The target is a DUF6894 domain-containing protein from Microvirga: MRCFFHLVNGHETILDDTGVEVPDLETAKAEAQKAISELQQEYDGVIDDWIGWRLDIVCPEGTLLYSFLLSKSLH

The starting design is a 72-residue helical minibinder: LLEEFEELERKYPEDYTYIIKFHILYNMQESYKRKLAEDPGNEKARRMVENLEMAMRDVVKDFREQAEADHN

Here is the predicted structure of the unmutated complex.
């Protein structure tokens, strides 16, 4: 299945125009959470606009499949 | 950079973490590029475009290295 990974806050949406082909929603959820966690850990202080954002996993029909907040990793 | 990523994605479409990381970074960079085009004096947007470029290069480098290790 193809899933789109949008970044959303209260003011704007950064759309994923291409999406990623994944075997199922559970894979999409787990891998997205892992990807976000790694990016936050690796680029802490460099890419710091994550607070207040969430990642929305959306199907090609526009249905919201899953959503989670981007929280900064605690030290 | 994009061409190298697309080659890796085609060869290793099951390395989801790397693929999703690149998509996130790319889409963020495109958003900041648009902001910079609308306001060229936006120093934050300019710096984010540069930082996101570096992050995407790191992701591609790590993706290539991990894929080569997995196939050896």
């Amino acid at each position: 299945m193809r899933c789109f990974f949008h970044l959303v806050n209260g003011h704007e949406t950064i759309l994923d125009d291409t999406g990623v082909e994944v075997p199922d929603l559970e894979t999409a959820k787990a891998e997205a959470q892992k990807a976000i966690s790694e990016l936050q850990q690796e680029y802490d202080g460099v890419i710091d606009d994550w607070i207040g954002w969430r990642l929305d996993i959306v199907c090609p029909e526009g249905t919201l499949l899953y959503s989670f907040l981007l929280s900064k990793s605690l030290h | 950079l994009l061409e190298e990523f697309e080659e890796l994605e085609r060869k290793y479409p099951e390395d989801y973490t790397y693929i999703i990381k690149f998509h996130i970074l790319y889409n963020m960079q495109e958003s900041y590029k648009r902001k910079l085009a609308e306001d060229p004096g936006n120093e934050k947007a300019r710096r984010m475009v540069e930082n996101l470029e570096m992050a995407m290069r790191d992701v591609v480098k790590d993706f290539r290295e991990q894929a080569e290790a997995d196939h050896n």

The site has a hydrophobic centre, including target Phe5, Leu7, Val20, Ile36, Leu39 and Trp50, bordered by the acidic Asp16, Glu31, Glu38, Glu42 and Asp49. The binder lays its second helix across this surface, while its third meets the target from Tyr43 to Asp49. All structures and binding effects here are computed, not measured, and may be mistaken. Each mutant makes its swaps in the best binder so far, the incumbent.

## Mutant 1

I20L, H23K and I24L leave predicted binding about the same. Both leucines keep much of the isoleucines' hydrophobic packing. Binder Lys23 hydrogen-bonds to target Thr18 and the Gly19 backbone, but positions 23 and 27 lose their hydrogen bonds to target Asp16. Gains and losses may cancel, and the starting design stays.

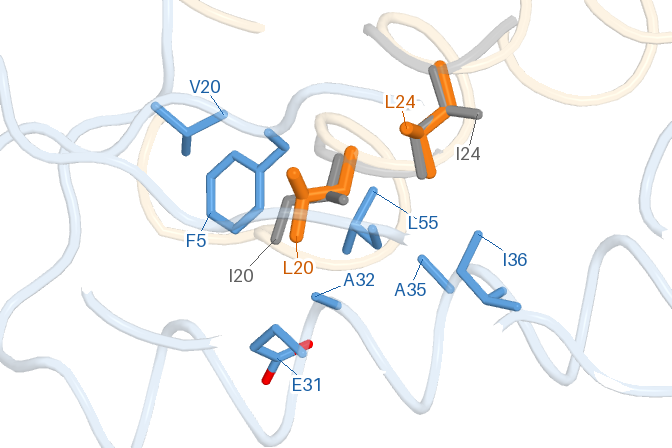
I20L and I24L near target Phe5, Ala32 and Ile36, with old side chains gray, new ones orange and target residues blue. Only one of the repeated predictions is pictured each time, with dashes for its possible hydrogen bonds; only those that persist from model to model count as bonds in the text.

## Mutant 2

With P13R, K21F and N27V, predicted affinity decreases. Binder Phe21 lies against target Leu39 and Tyr43 but cannot make lysine's salt bridges to Glu38 and Glu42. Binder Val27 touches target Asp16 without the old hydrogen bond, and Arg13 finds no lasting partner. The lost polar interactions are a plausible cost.

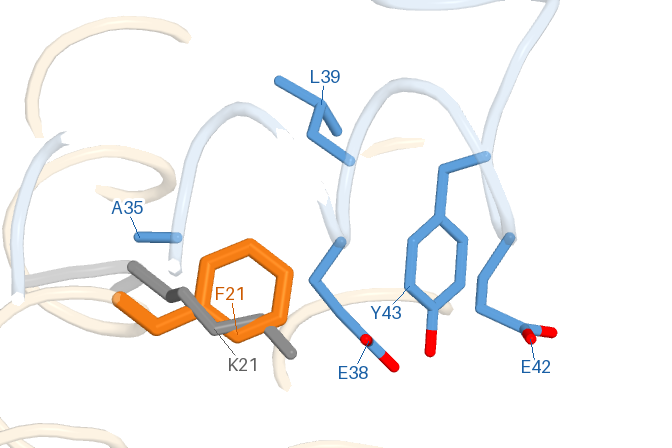
K21F beside target Glu38, Leu39 and Glu42.

## Mutant 3

I20N, I24N and L25V are predicted to be severely deleterious. No reliable bound arrangement emerges, so there are no new contacts to read. The original isoleucines cover target Phe5, Ile36 and Leu39, and polar amides probably suit that greasy surface poorly.

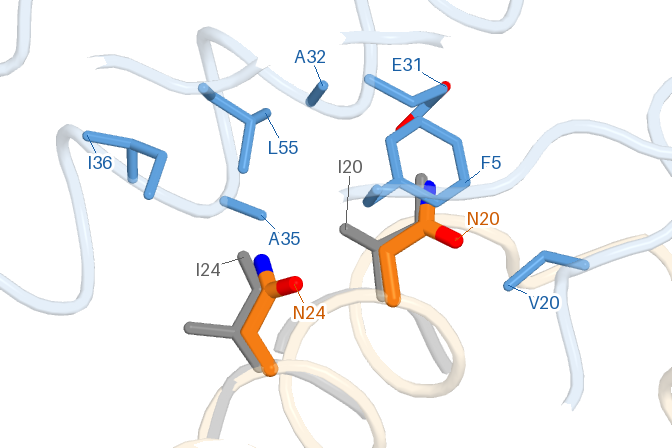
I20N and I24N, overlaid on the incumbent's pose, near target Phe5, Val20 and Ile36.

## Mutant 4

The mutant carrying K21R, I24K and K35T is expected to be a weaker binder. Its Arg21 preserves both salt bridges, whereas Thr35 gives up one to target Glu12, and the hydrogen bonds to target Asp16 disappear. Binder Lys24 reaches the backbone of target Phe5, but one hydrogen bond may not repay placing a charge among hydrophobic residues.

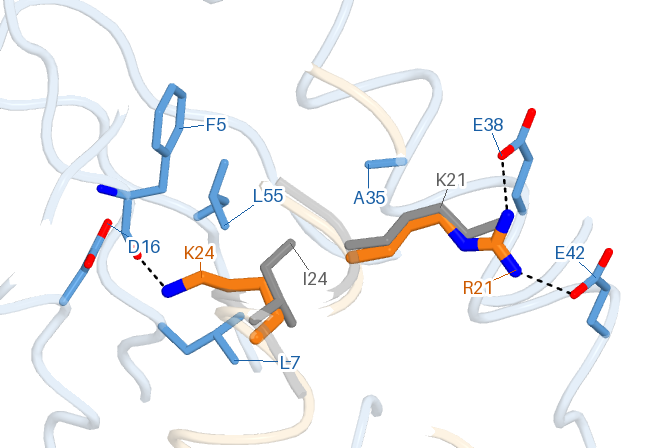
K21R and I24K with target Phe5, Leu7, Glu38 and Glu42.

## Mutant 5

With D15Y, S31Y and D58E, predicted binding is stronger, and this becomes the incumbent. Where serine touches only target Ile14, binder Tyr31 also reaches Glu12 and Trp53. Binder Glu58 keeps the hydrogen bond to target Tyr43 and adds packing against it. Since binder Tyr15 makes no consistent contact, the other two swaps are the likelier contributors.

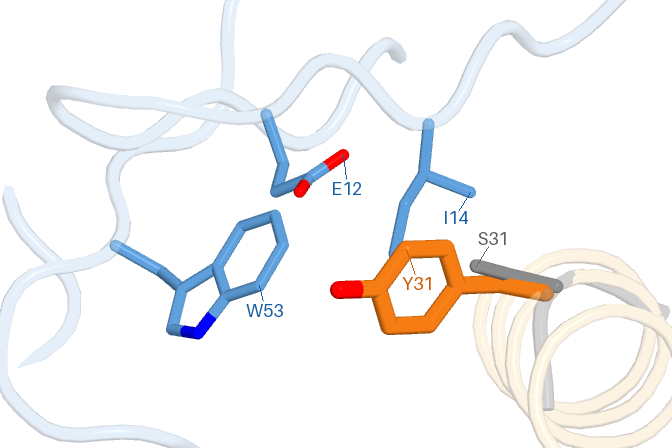
S31Y beside target Glu12, Ile14 and Trp53.

## Mutant 6

H23K, N27L and V60L increase predicted affinity, and all three carry forward. Binder Lys23 replaces histidine's hydrogen bond to target Asp16 with a salt bridge and also bonds to Thr18 and the Gly19 backbone. Binder Leu27 trades a hydrogen bond for packing against target Leu7, Ile14, Leu15 and Asp16, while Leu60 stays off the interface. H23K forms no such bridge in mutant 1, so its value may depend on its neighbours.

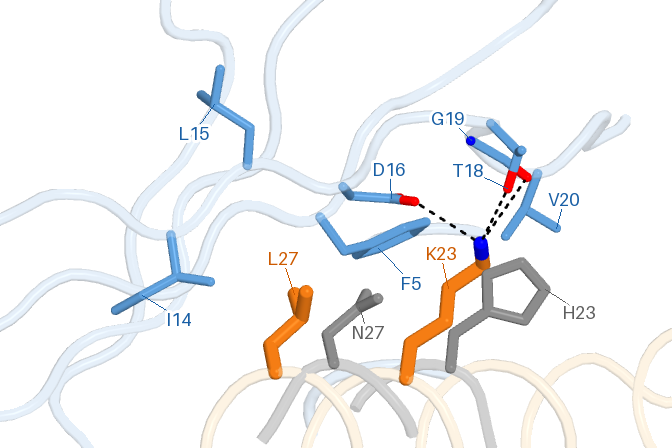
H23K and N27L near target Ile14, Asp16 and Thr18.

## Mutant 7

After I20L, I24L and N51K, the modelled interface improves, giving a new incumbent. Binder Leu20 keeps target Phe5, Glu31 and Ala32 but leaves Ala35. Binder Leu24 exchanges target Leu55 for Ile36, and the hydrogen bond from position 51 moves from the backbone of target Val46 to that of Asp44. These small shifts do not clearly explain the gain. The same leucines appear in the neutral mutant 1, so Lys51 or the changed background may matter.

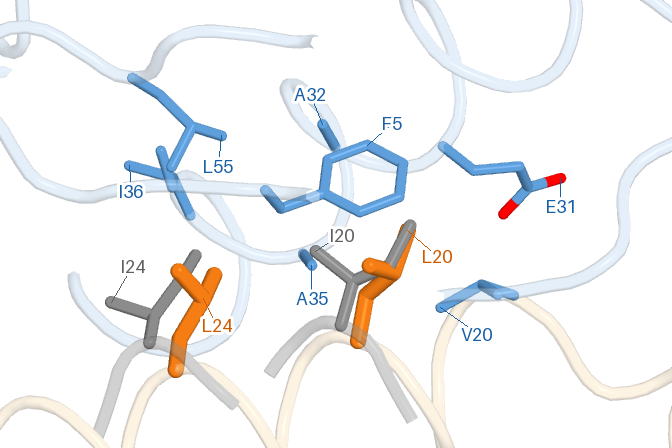
I20L and I24L among target Phe5, Ala35, Ile36 and Leu55.

## Mutant 8

K21Y, M28Y and K35Y make predicted binding much weaker. Binder Tyr21 loses the salt bridges to target Glu38 and Glu42. Although binder Tyr28 and Tyr35 reach target Leu39 and Ile47 respectively, the binder shifts and its Thr17 loses several contacts. Lost charge pairing and added bulk could both be responsible.

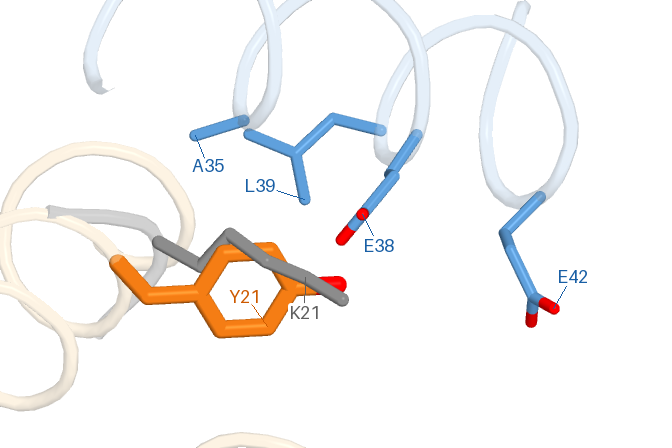
K21Y beside target Glu38, Leu39 and Glu42.

## Mutant 9

With K21G, A55E and E58Q, predicted affinity decreases sharply. Glycine removes the salt bridges and nearly all the packing of binder Lys21, and generally destabilizes helices. Binder Glu55 brings a negative charge near target Glu42, while Gln58 lets go of target Tyr43. Any of these could contribute.

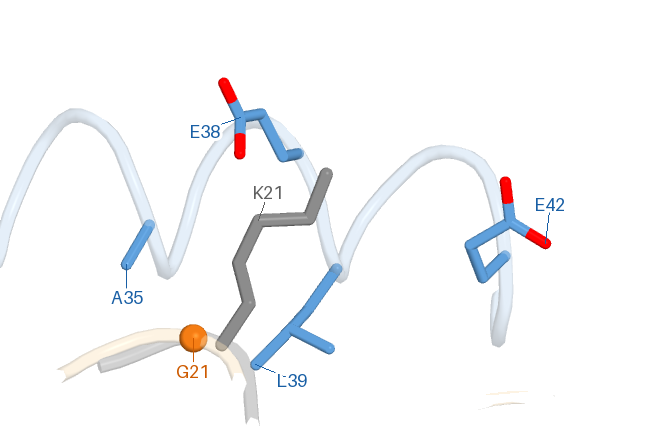
K21G opposite target Ala35, Glu38 and Glu42.

## Mutant 10

E9H, Y32E and L52F are predicted to be neutral together, so the incumbent stays. Binder Glu32 loses tyrosine's hydrogen bonds and packing with target Asp49 and Trp50, and sits near the like charge of Asp49. Binder His9 only grazes the target, but Phe52 settles against target Val46. Either new packing compensates, or binder Tyr32 matters less than its contacts suggest.

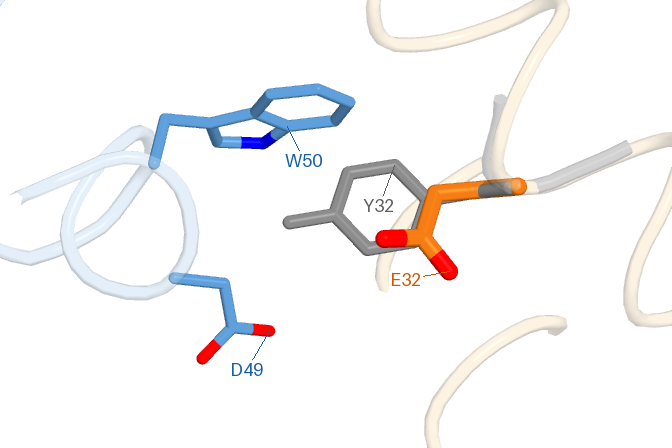
Y32E next to target Asp49 and Trp50.

## Mutant 11

Under L24I, R46K and K51N, the modelled interface deteriorates. Binder Ile24 touches target Leu55 instead of Ile36, Asn51 returns to the backbone of target Val46, and position 46 of the binder has no stable contact either way. This undoes part of mutant 7, suggesting that Leu24, Lys51 or both are useful.

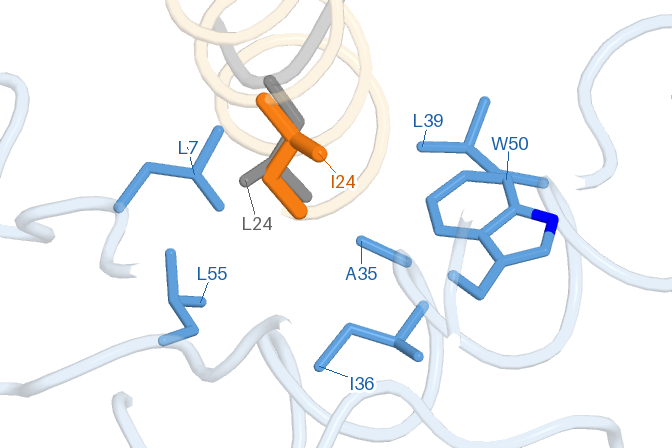
L24I among target Ile36, Leu39 and Leu55.

## Mutant 12

L24I, L27N and Q66R leave predicted affinity essentially unchanged and are not kept. This time binder Ile24 retains target Ile36 and Leu39, so isoleucine can fit here. Binder Asn27 only brushes the target, Arg66 has no steady partner, and Lys23 loses its salt bridge. New packing by binder Leu20 and Met28 may offset the losses.

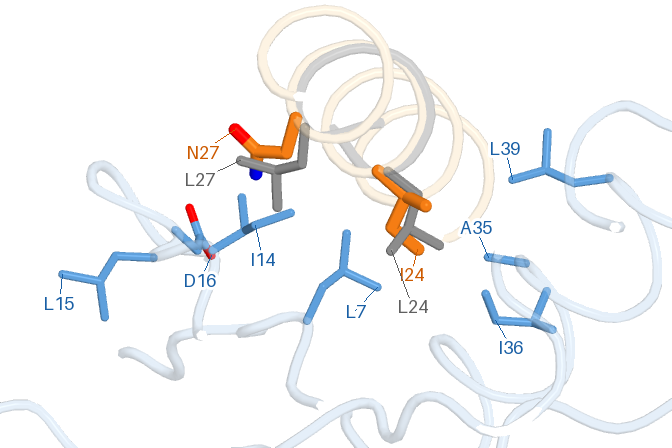
L24I and L27N near target Ile14, Asp16, Ile36 and Leu39.

## Mutant 13

A design with L20N, K23F and K44H is expected to be a far weaker binder. Its Asn20 scarcely reaches the patch around target Phe5 that leucine covers. Binder Phe23 and His44 still touch target Asp16 and Asp49 respectively, but without salt bridges. As in mutant 3, asparagine at 20 looks costly, though it is never tested alone.

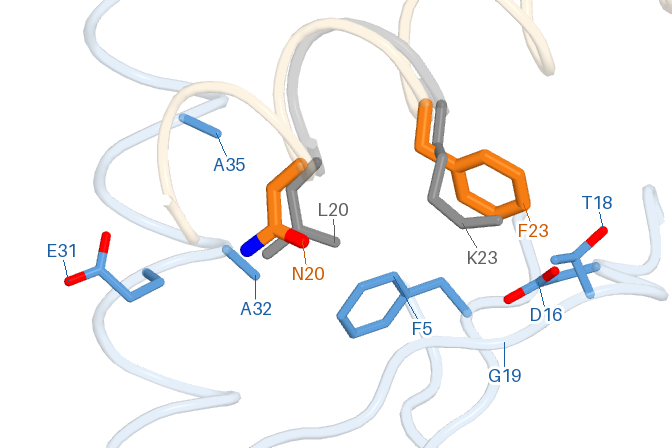
L20N and K23F with target Phe5, Asp16 and Thr18.

## Mutant 14

K35I, A55D and E58H have little effect on predicted binding, and the incumbent holds. Binder Asp55 and His58 both rest against target Tyr43, with histidine preserving the hydrogen bond, while Ile35 gives up only a marginal contact. An acid at 55 is thus tolerable in this setting, which cautions against blaming mutant 9 on that charge alone.

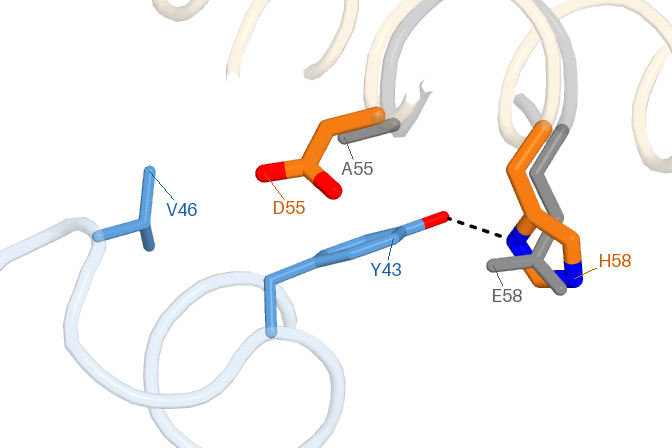
E58H and A55D near target Tyr43 and Val46.

## Mutant 15

Combining L20I, L27N and K51N is predicted to be deleterious. Binder Ile20 regains target Ala35, but Asn27 makes only glancing contact and Asn51 has no stable partner. Binder Lys23 loses its bridge to target Asp16 and lies near the positive Arg2. Because L27N is tolerated in mutant 12, suspicion falls more on positions 20 and 51.

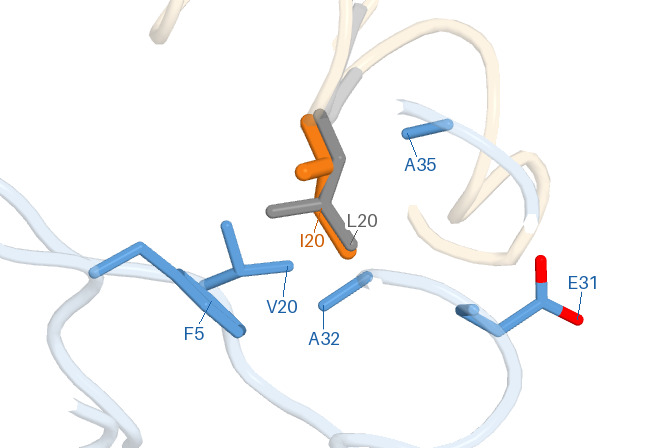
L20I beside target Phe5, Ala32 and Ala35.

## Mutant 16

With L25M, M28F and E58M, the modelled interface deteriorates greatly. Binder Met25 keeps target Leu39, and Phe28 extends beyond target Trp50 to Leu7, Ile14 and Trp53. However, binder Tyr31 and Tyr32 lose interactions with Trp50, and Met58 lacks the hydrogen bond to target Tyr43. The new ring may crowd its neighbours despite touching more of the target.

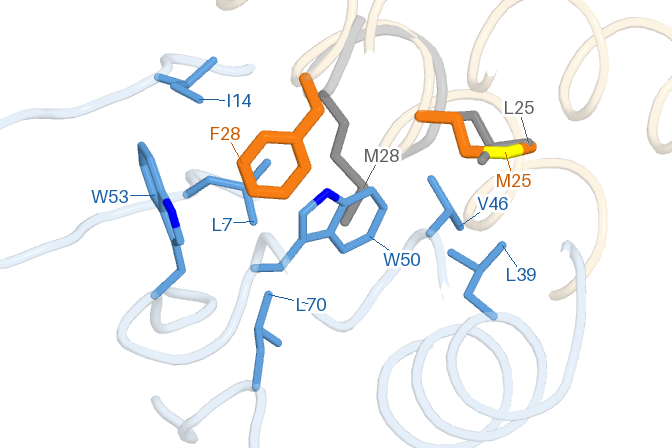
M28F and L25M among target Leu7, Leu39, Trp50 and Trp53.

## Mutant 17

L27V, Y31A and Y32F weaken predicted binding. Binder Val27 no longer reaches target Asp16, and Ala31 loses target Ile14 and Trp53. Binder Phe32 keeps its packing without tyrosine's hydrogen bonds. Mutant 10 tolerates losing those bonds, so the smaller side chains at 27 and 31 seem the likelier cause.

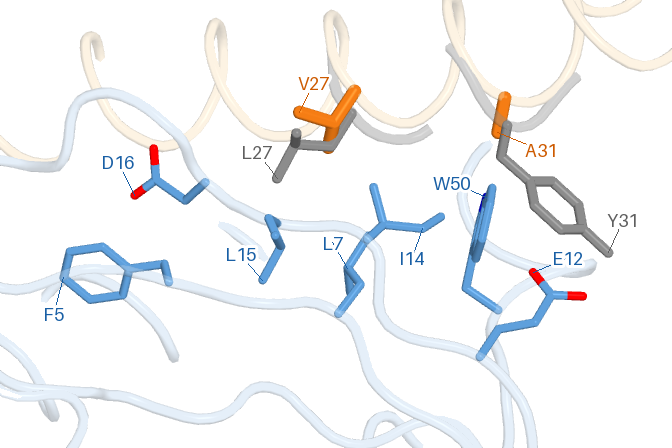
L27V and Y31A near target Ile14, Asp16 and Trp50.

## Mutant 18

After L20I, L24I and R46K, predicted affinity decreases. Binder Ile20 adds target Ala35, Ile24 trades target Ile36 for Leu55, and Lys46 stays off the interface. The contacts offer little explanation. Leucine's shape or greater helix preference may favor it as a pair, although R46K, also present in mutant 11, cannot be excluded.

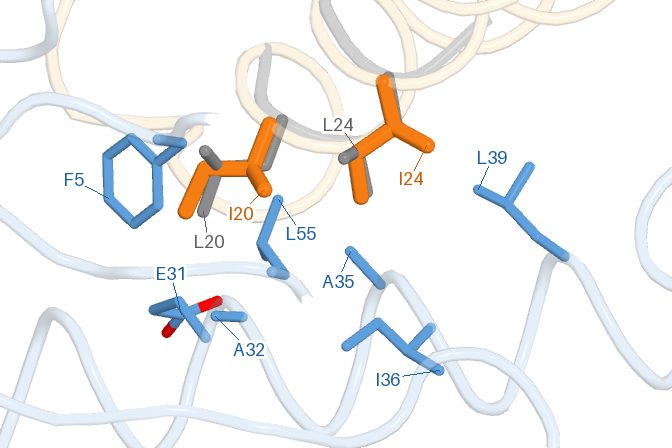
L20I and L24I with target Phe5, Ile36, Leu39 and Leu55.

## The resulting design

Mutant 7 is the overall best, with far stronger predicted binding than the start and a confidently modelled interface. It carries D15Y, I20L, H23K, I24L, N27L, S31Y, N51K, D58E and V60L.

Its sequence is: LLEEFEELERKYPEYYTYILKFKLLYLMQEYYKRKLAEDPGNEKARRMVEKLEMAMREVLKDFREQAEADHN

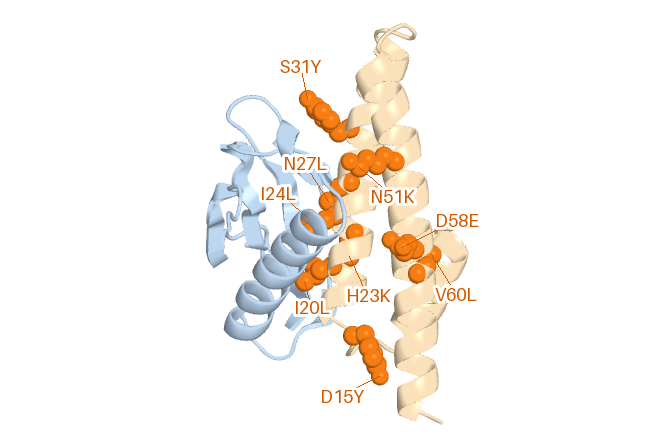
The whole final complex, with the target pale blue, the binder pale orange and side chains that differ from the start as orange spheres.

## What this target wants

The swaps always come in groups, so individual preferences are inferences. The predictions favor an aliphatic stripe along the binder's second helix: Leu20 against target Phe5 and Ala32, Leu24 against Ile36 and Leu39, and Met28 against Trp50, with Leu27 a looser preference. Binder Tyr16 and Thr17, never varied, sit at one end by target Glu31. At the other, a large aromatic such as binder Tyr31 is favored for covering target Ile14, Trp50 and Trp53.

Around that stripe, the predictions favor positive charges facing the acidic rim: binder Lys21 to target Glu38 and Glu42, Lys23 to Asp16, and Lys44 to Asp49. On the third helix they also lean toward Lys51 and a residue at 58 that hydrogen-bonds to target Tyr43, such as glutamate or histidine. Binder positions 32 and 35 appear more forgiving.

The swaps to avoid, by these predictions, are asparagine at 20 or 24, lysine at 24, aromatic rings at 28, uncharged replacements for Lys21, and shrinking 27 and 31 together.